Target, recombination protein RecR from Bacillota: MYYPEPISKLMDSFTKLPGIGPKTAVRLAFFVLNMKEDDVLDFAKALANAKRELTHCSVCGHITDQDPCVICQDETRDQSLICVVQDPKDVIAMEKMREFNGKYHVLHGAISPMDGIGPEDINVPSLINRLKDEEISELILATNPNIEGRRPRCIYPDL

Starting binder, a 63-residue minibinder: QKEITVDFNNLNTEEVIKELKKEDEDDEEALLFAIALLSFIRKYFKENGFEDLYIRIRIFVLN

Here is the predicted structure of the unmutated complex.
């Protein structure tokens, strides 16, 4: 072992992040070790608190520290318009365009018969309940093309 | 960004896919997901005796 265990664990933790290889992990680990201890503790608290305090909105599934989330609480938005997205980051992308005045629904995935992922495995049952219980006049399905090395898609049954 | 209006109560997936392929093949799989979701919701409402939804559907491709 070239490094003391605390440094090795820190480097290993950094390599778990996307885009962080061994050389970058070493640089990040030693940068952190040269920081003031109070700044390191603040960073650690921010990391832990974000994971602990954030949850999925019980109405729409967006990432939030309030439940319902601030978008779902916003009565100035069109209550009859839902934009369905696959991922919380898509809510952020839609909001940045500043052209959408409705509510969201976040699926947290995609239906994939090949992978055995049905609607019940993602946040579709709650969408169905919203369609039954709320007076929705319009759905926007905001989809992402899958442009990386996609496997052949299986045919979805009952389309 | 592309928008397609779809009739929820008379969904024809092959026709929707054909319209999309006229312009850009890369969007086909993203739109198949949307159509699969709509078909599941429509099937659920029919099987449980709920009335047809009278809602406007738009499919919007994000970049």
């Amino acid at each position: 072992m070239y490094y003391p265990e605390p440094i090795s664990k820190l480097m290993d933790s950094f390599t778990k992040l996307p885009g962080i290889g061994p050389k970058t992990a070493v640089r990040l680990a030693f940068f952190v070790l040269n920081m003031k201890e109070d700044d390191v503790l603040d960073f650690a608290k921010a990391l832990a608190n974000a994971k602990r305090e954030l949850t999925h909105c019980s109405v729409c599934g967006h990432i939030t520290d309030q439940d319902p989330c601030v978008i779902c609480q916003d009565e100035t938005r069109d209550q009859s318009l839902i934009c369905v997205v696959q991922d919380p980051k898509d809510v952020i992308a839609m909001e940045k365009m500043r052209e959408f005045n409705g509510k969201y629904h976040v699926l947290h995935g995609a239906i994939s018969p090949m992978d055995g992922i049905g609607p019940e495995d993602i946040n579709v049952p709650s969408l169905i309940n919203r369609l039954k219980d709320e007076e929705i006049s319009e759905l926007i399905l905001a989809t992402n093309p899958n442009i990386e090395g996609r496997r052949p898609r299986c045919i979805y049954p009952d389309l | 960004q592309k928008e397609i209006t779809v009739d929820f109560n008379n969904l024809n997936t092959e026709e929707v896919i054909k319209e999309l392929k006229k312009e850009d093949e890369d969007d086909e799989e993203a739109l198949l997901f949307a159509i699969a979701l709509l078909s599941f919701i429509r099937k659920y409402f029919k099987e449980n005796g709920f009335e047809d939804l009278y809602i406007r559907i738009r499919i919007f491709v994000l970049n």

The site centres on an exposed target strand around E138 to T143, flanked by helices and loops. The binder lays its second strand alongside it and rests its second helix on the neighbouring surface. Residues numbered up to 63 below are the binder's, and higher numbers are the target's.

All structures and binding outcomes here come from computation, not measurement. Each variant is built on the incumbent, the best design so far, and compared with it.

## Variant 1

Problem: Binder L37, in the second helix, rests against target I111 and V124. Does L to F at position 37 cost any predicted binding?

Solution: Yes, predicted binding drops, and the incumbent stays. The ring reaches L107, L127 and L141 instead, while binder A34, I41 and F45 lose contacts. Its bulk may unseat the helix.

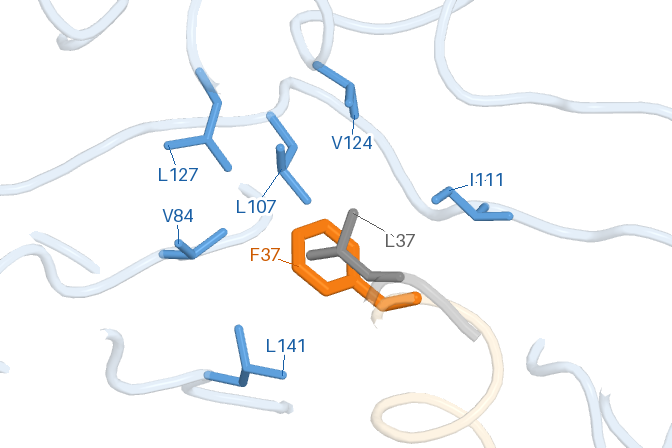
L to F at position 37 amid target L107, I111, V124, L127 and L141, with the old side chain gray, the new one orange and target residues blue. Each close-up shows one of several predicted models, with close polar atoms joined by dashes; the description keeps to bonds found in a majority of the models.

## Variant 2

Problem: Helix residue A34 touches target L141. Is A to L at position 34 likely to strengthen binding?

Solution: No, it is predicted to weaken it, so it is dropped. Leucine keeps L141 and adds T143, but may crowd the seam between helix and target strand.

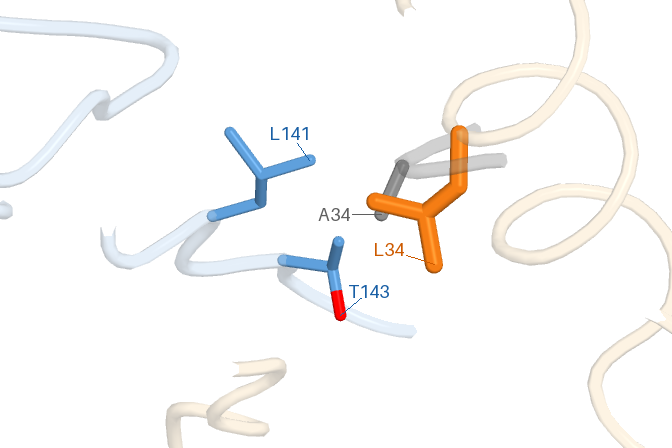
A to L at position 34, beside target L141 and T143.

## Variant 3

Problem: In the helix, F33 lies against target Q86, L107, A110, I111 and T143, S39 grazes L159, and I41 touches L131. Is modelled binding tighter or looser after F to S at position 33, S to Q at 39 and I to Y at 41?

Solution: Looser, with no reliable placement on the target, so the incumbent stays. Losing the nestled ring is a plausible cause, though the changes cannot be separated.

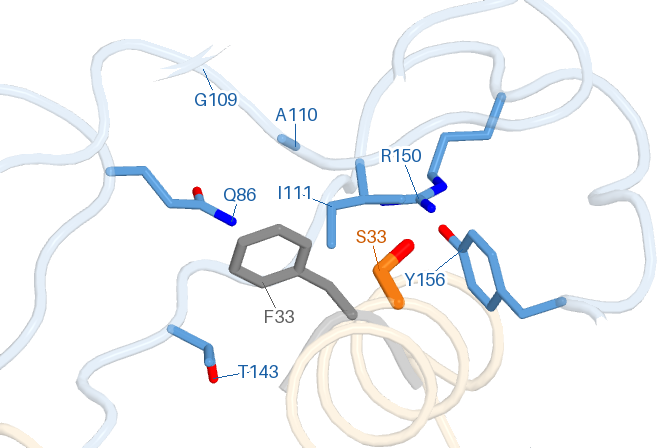
F to S at position 33, overlaid on the earlier pose near target Q86, A110, I111 and T143.

## Variant 4

Problem: Early in the helix, A30 contacts target N144 and P145. Does A to P at position 30 weaken or strengthen the predicted grip?

Solution: Neither, it is essentially unchanged, and alanine stays. Proline still touches P145, and is probably tolerated because a helix's first turn needs fewer backbone hydrogen bond donors.

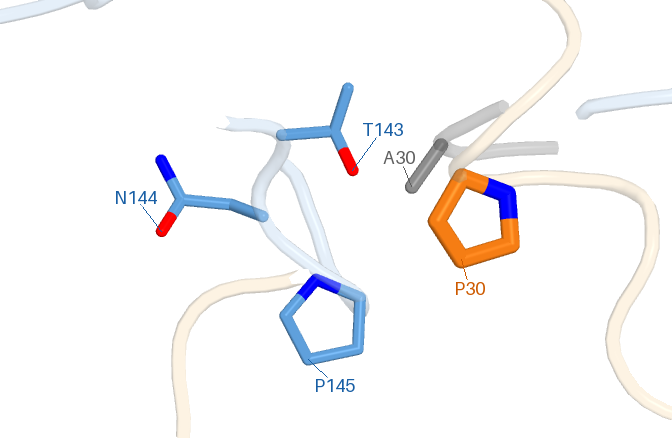
A to P at position 30, near target T143, N144 and P145.

## Variant 5

Problem: Helix residue I41 touches target L131, and loop residue F50 leans on K132. Is predicted binding lost with I to D at position 41 and F to I at 50?

Solution: Yes, it declines, and neither change is kept. No dependable pose emerges. Burying a charge against leucine is probably costly, though the smaller loop residue may contribute.

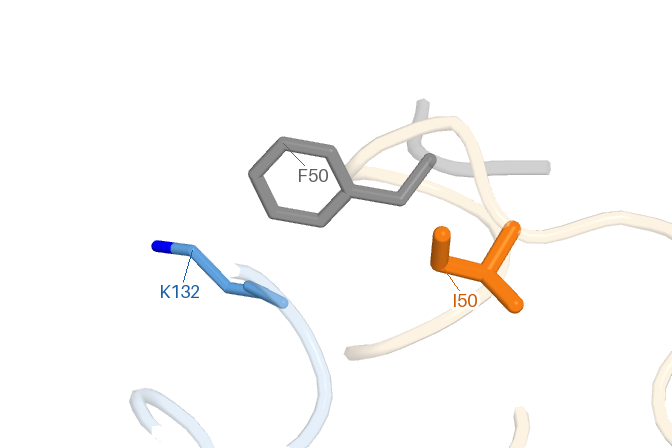
F to I at position 50, overlaid on the earlier pose beside target K132.

## Variant 6

Problem: Strand residue R58 forms a salt bridge with target E138, touches I140 and pairs its backbone with L139 and L141. Does R to F at position 58 cost anything in computed binding?

Solution: Yes, computed binding falls, so arginine stays. Phenylalanine preserves the backbone pairing and lies against E138 and I140, which suggests the missing charge is what hurts.

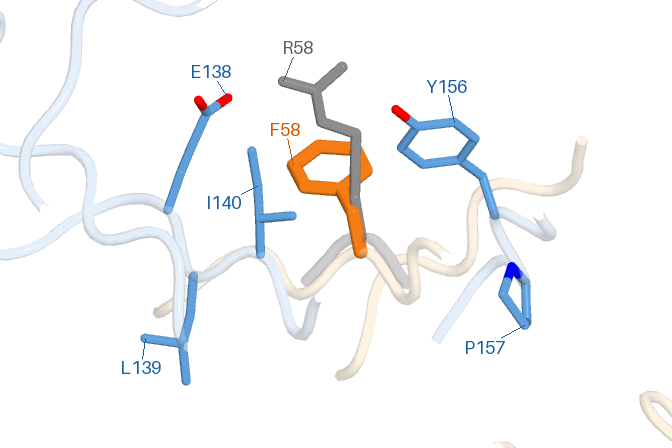
R to F at position 58, by target E138, L139 and I140.

## Variant 7

Problem: On the strand, I55 touches target S137 and L139, and V61 touches P145. Are I to M at position 55 and V to H at 61 likely to strengthen binding?

Solution: Yes, the prediction improves, and this becomes the incumbent. The longer, flexible methionine also reaches L131, while histidine hydrogen bonds to T143. Either or both could explain the gain.

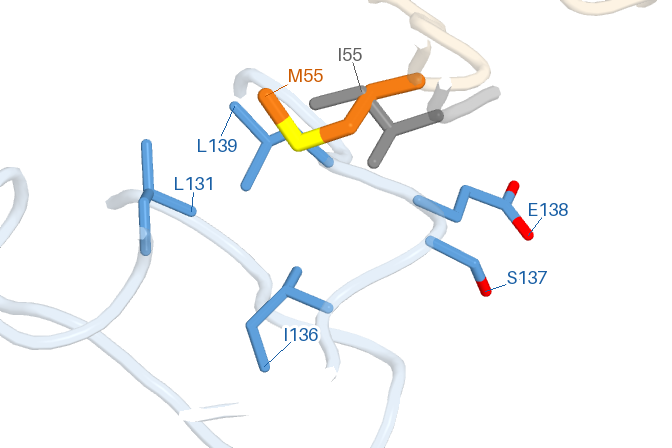
I to M at position 55, among target L131, I136, S137 and L139.

## Variant 8

Problem: A34 grazes target L141 and F50 leans on K132. Strand residue R56 pairs its backbone with S137 and L139, hydrogen bonds to S137 and forms a salt bridge with E138. Tighter or looser predicted binding after A to F at position 34, F to V at 50 and R to F at 56?

Solution: Much looser, and the incumbent stays. The pose shifts, with F34 against L141 and T143, V50 out of steady contact and F56 keeping only backbone bonds. Crowding at 34 would fit variant 2, but any change could contribute.

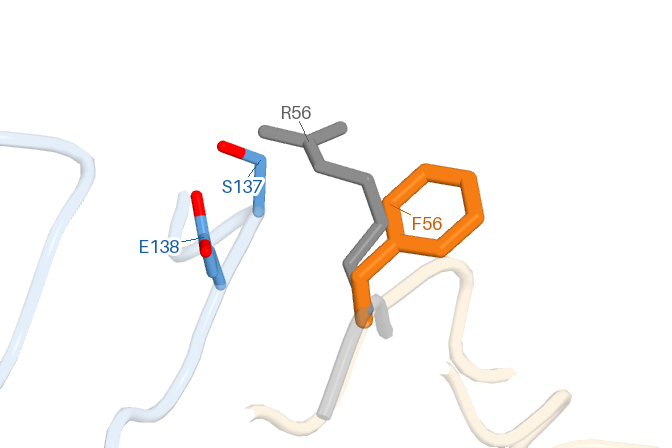
R to F at position 56, beside target S137 and E138.

## Variant 9

Problem: In the incumbent, L37 touches target V124 and L127. Does L to I at position 37 weaken or strengthen the modelled grip?

Solution: It strengthens it, giving a new incumbent. Isoleucine meets I111 and V124, and binder F40 gains P125. A compact, branched side chain seems to fit this hydrophobic patch better than leucine or phenylalanine.

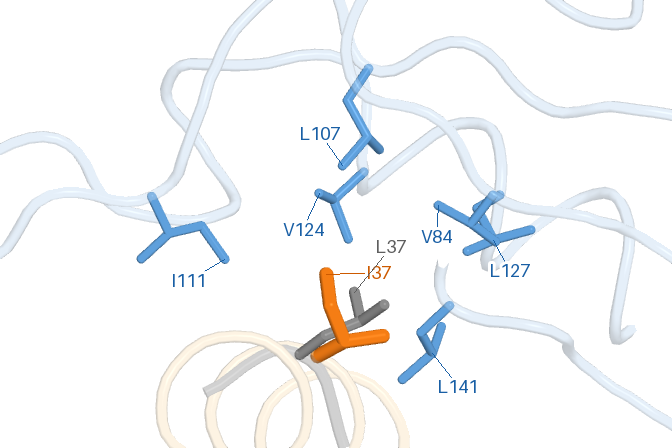
L to I at position 37, amid target I111, V124, L127 and L141.

## Variant 10

Problem: Helix residue Y44 rests on target I128, and R56 engages S137 and E138. Is predicted binding lost with Y to K at position 44 and R to E at 56?

Solution: Yes, it declines steeply, and both are discarded. Lysine keeps I128 and gains a salt bridge with E120, but E56 sits close to the like-charged E138. That repulsion may outweigh the new bridge.

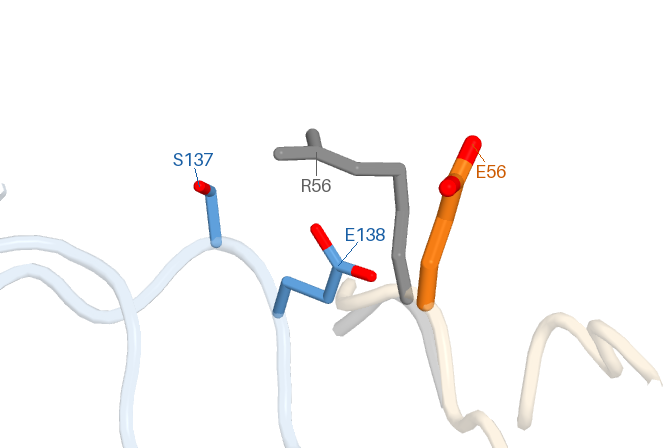
R to E at position 56, next to target S137 and E138.

## Variant 11

Problem: A30 now just brushes target T143, while Y44 rests on I128. Do A to L at position 30 and Y to I at 44 cost any predicted binding?

Solution: Yes, a great deal, so the incumbent stands. Both new residues keep their predecessors' contacts, which leaves the drop largely unexplained, although binder R56 and H61 lose hydrogen bonds to S137 and T143.

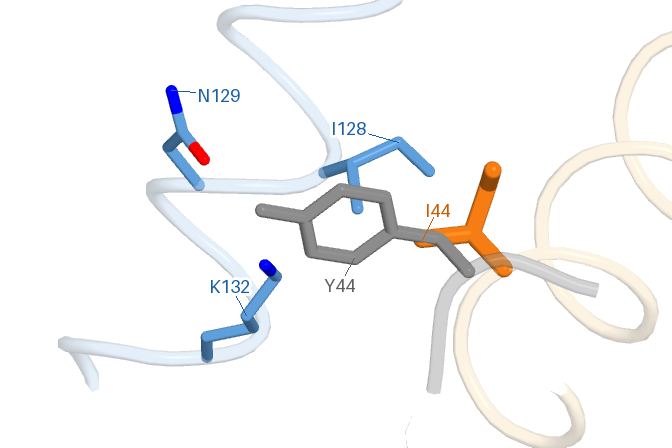
Y to I at position 44, near target I128, N129 and K132.

## Variant 12

Problem: Helix residue F40 covers target P119, E120, V124, P125 and I128, loop residue L53 has no lasting contact, and R56 engages S137 and E138. Are F to Y at position 40, L to Y at 53 and R to T at 56 likely to strengthen binding?

Solution: No, they are predicted to weaken it greatly, and none is kept. Y40 covers the same patch and Y53 hydrogen bonds to the L131 backbone, while T56 loses the salt bridge. The added hydroxyl at 40 may suit this mostly nonpolar patch poorly, but no change is isolated.

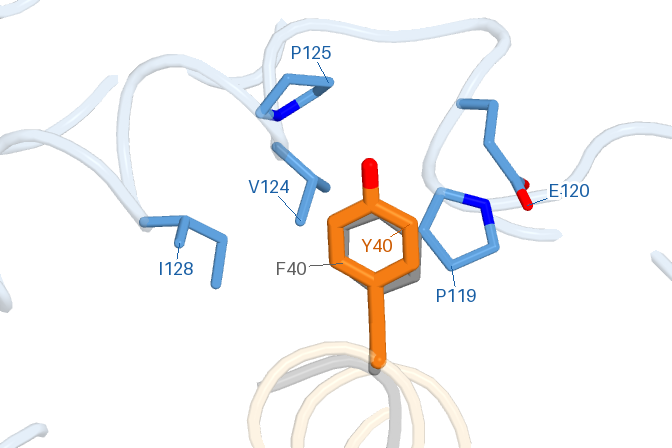
F to Y at position 40, against target P119, E120, V124, P125 and I128.

## Variant 13

Problem: F40 covers that same patch, and strand residue I59 grazes target L141 and T143. Tighter or looser computed binding after F to G at position 40 and I to V at 59?

Solution: Far looser, with no convincing pose, so the incumbent remains. Glycine removes a broad contact and tends to destabilise helices, making it the likelier cause.

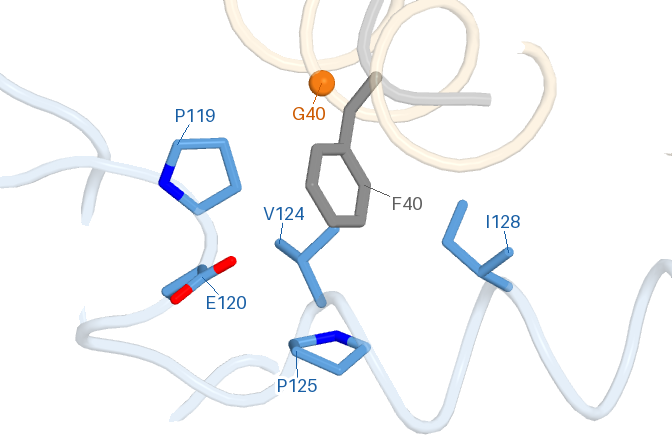
F to G at position 40, by target P119, V124, P125 and I128.

## Variant 14

Problem: Just past the strand, L62 touches target D90, M94, A142, T143 and N144, while F40 and R56 sit as before. Do F to Y at position 40, R to T at 56 and L to F at 62 weaken or strengthen the predicted grip?

Solution: They weaken it sharply and are dropped. F62 gains A93, Y40 loses P125 and T56 lacks the salt bridge. Variant 12 shares Y40 and T56, casting suspicion on one or both.

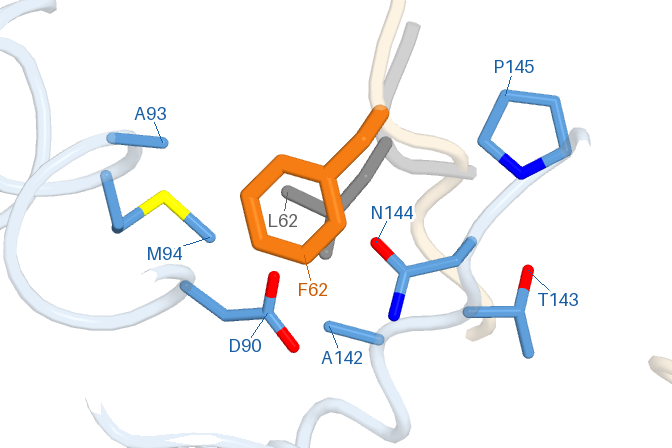
L to F at position 62, among target D90, A93, M94 and A142.

## Variant 15

Problem: Late in the helix, F45 touches target I128, L131 and K132. Is predicted binding lost with F to I at position 45?

Solution: Yes, it declines, so phenylalanine stays. Isoleucine makes no stable contact, apparently lacking the reach to meet this target helix.

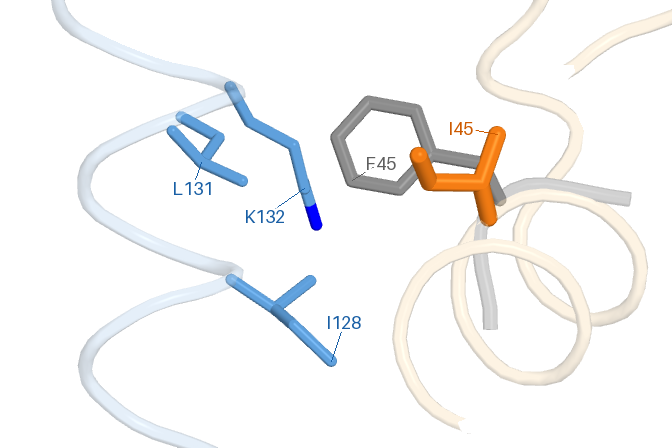
F to I at position 45, facing target I128, L131 and K132.

## Variant 16

Problem: Binder loop residue E3 lies near the like-charged target E138, which forms salt bridges with R56 and R58. Do E to L at position 3, R to N at 56 and R to L at 58 cost any modelled binding?

Solution: Yes, the modelled loss is large, and the incumbent stays. L3 and N56 touch E138 and the backbone pairing survives, but both salt bridges vanish. Relieving the repulsion probably cannot make up for them.

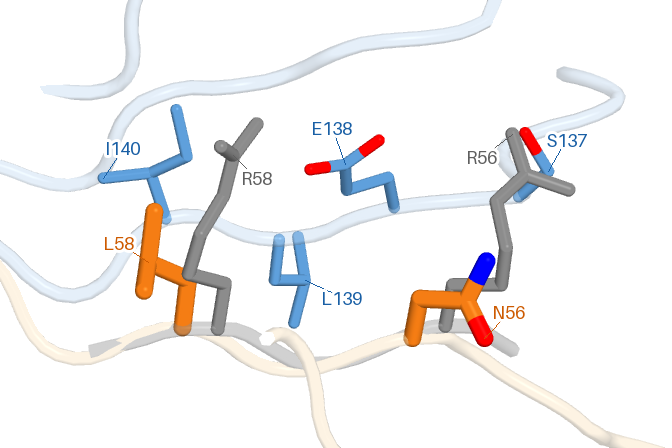
R to L at position 58 and R to N at 56, along target S137 to I140.

## Variant 17

Problem: Strand residue F60 touches target M94, M97 and I140, L62 lies by D90 and M94, and F40 covers the patch around V124. Are F to Y at position 40, F to V at 60 and L to E at 62 likely to strengthen binding?

Solution: No, predicted binding weakens, and none is retained. The pose moves, Y40 covers less, V60 keeps only backbone bonds and E62 disengages. Lost hydrophobic cover over M94 and an acid near D90 are plausible causes.

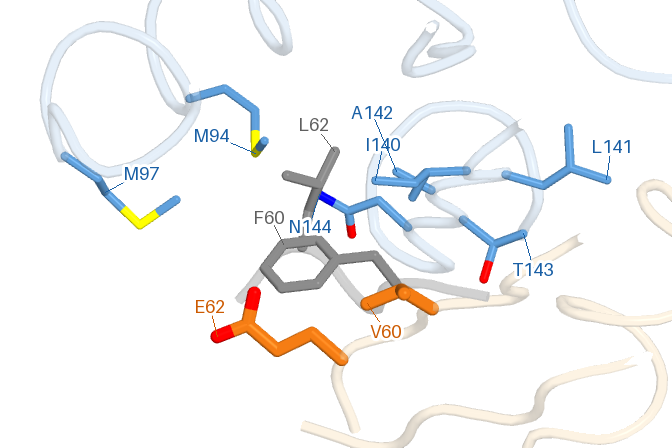
F to V at position 60 and L to E at 62, near target M94, M97, I140 and A142.

## Variant 18

Problem: E3 sits near target E138, and R56 engages S137 and E138. Tighter or looser predicted binding after E to N at position 3 and R to Y at 56?

Solution: Looser, so the incumbent holds. N3 makes no lasting contact and Y56 keeps only backbone bonds. Losing side-chain contact with E138 may matter, as may helix contacts lost at V124, P125 and I128.

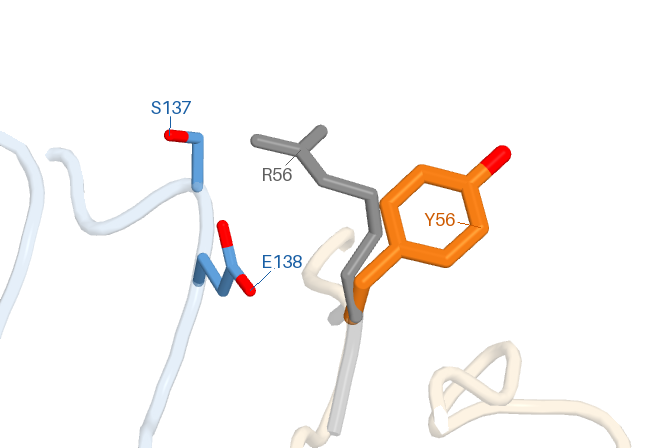
R to Y at position 56, beside target S137 and E138.

## Variant 19

Problem: Helix residue E29 hydrogen bonds to target N146, R56 engages S137 and E138, and L62 lies by D90, M94 and A142. Do E to Y at position 29, R to H at 56 and L to F at 62 weaken or strengthen the computed grip?

Solution: They strengthen it, and this becomes the incumbent. Y29 lies against I111 and N146 and hydrogen bonds to the I111 backbone, while F62 adds V85 and A93. H56 touches E138 without a salt bridge, so that bridge appears dispensable here. The added aromatic packing may explain the gain, but no single change can be credited.

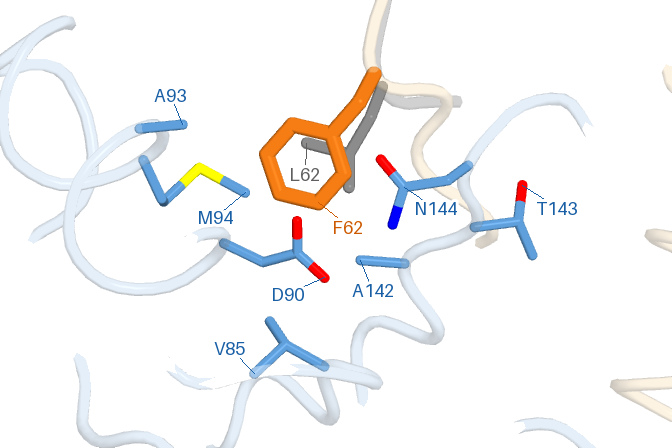
L to F at position 62, among target V85, D90, A93, M94 and A142.

## What this target wants

The best design overall is variant 19: QKEITVDFNNLNTEEVIKELKKEDEDDEYALLFAIAILSFIRKYFKENGFEDLYMHIRIFHFN

It carries Y29, I37, M55, H56, H61 and F62, and is predicted to bind far better than the start, with a confidently modelled interface.

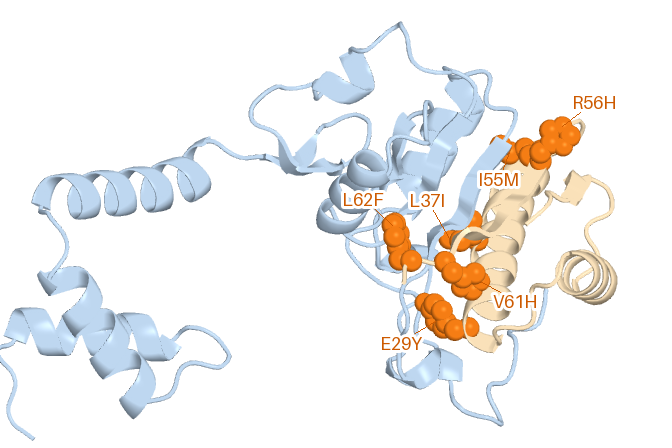
The final complex, with the target pale blue, the binder pale orange and side chains that differ from the start as orange spheres.

The predictions favor a binder strand whose backbone at 56, 58, 60 and 62 pairs with target S137 to T143. They favor arginine at 58 opposite E138, and large hydrophobic residues at 60 and 62 over M94. M55 and H61 help as a pair, as do Y29, H56 and F62 as a set. Position 56 does best with arginine or, in that set, histidine.

On the helix, the predictions favor isoleucine at 37 against I111 and V124, and phenylalanine at 45 against I128, L131 and K132. They also support keeping F33, F40, I41 and Y44 on the hydrophobic surface, though these are only changed alongside other residues. Position 34 is best left small, while 30 tolerates proline.

The predictions argue against bulk at 34 or 37, shrinking the contacting rings, and placing acids against L131 or near E138 and D90. Every variant with tyrosine at 40 also fares worse, although that change is never tested alone.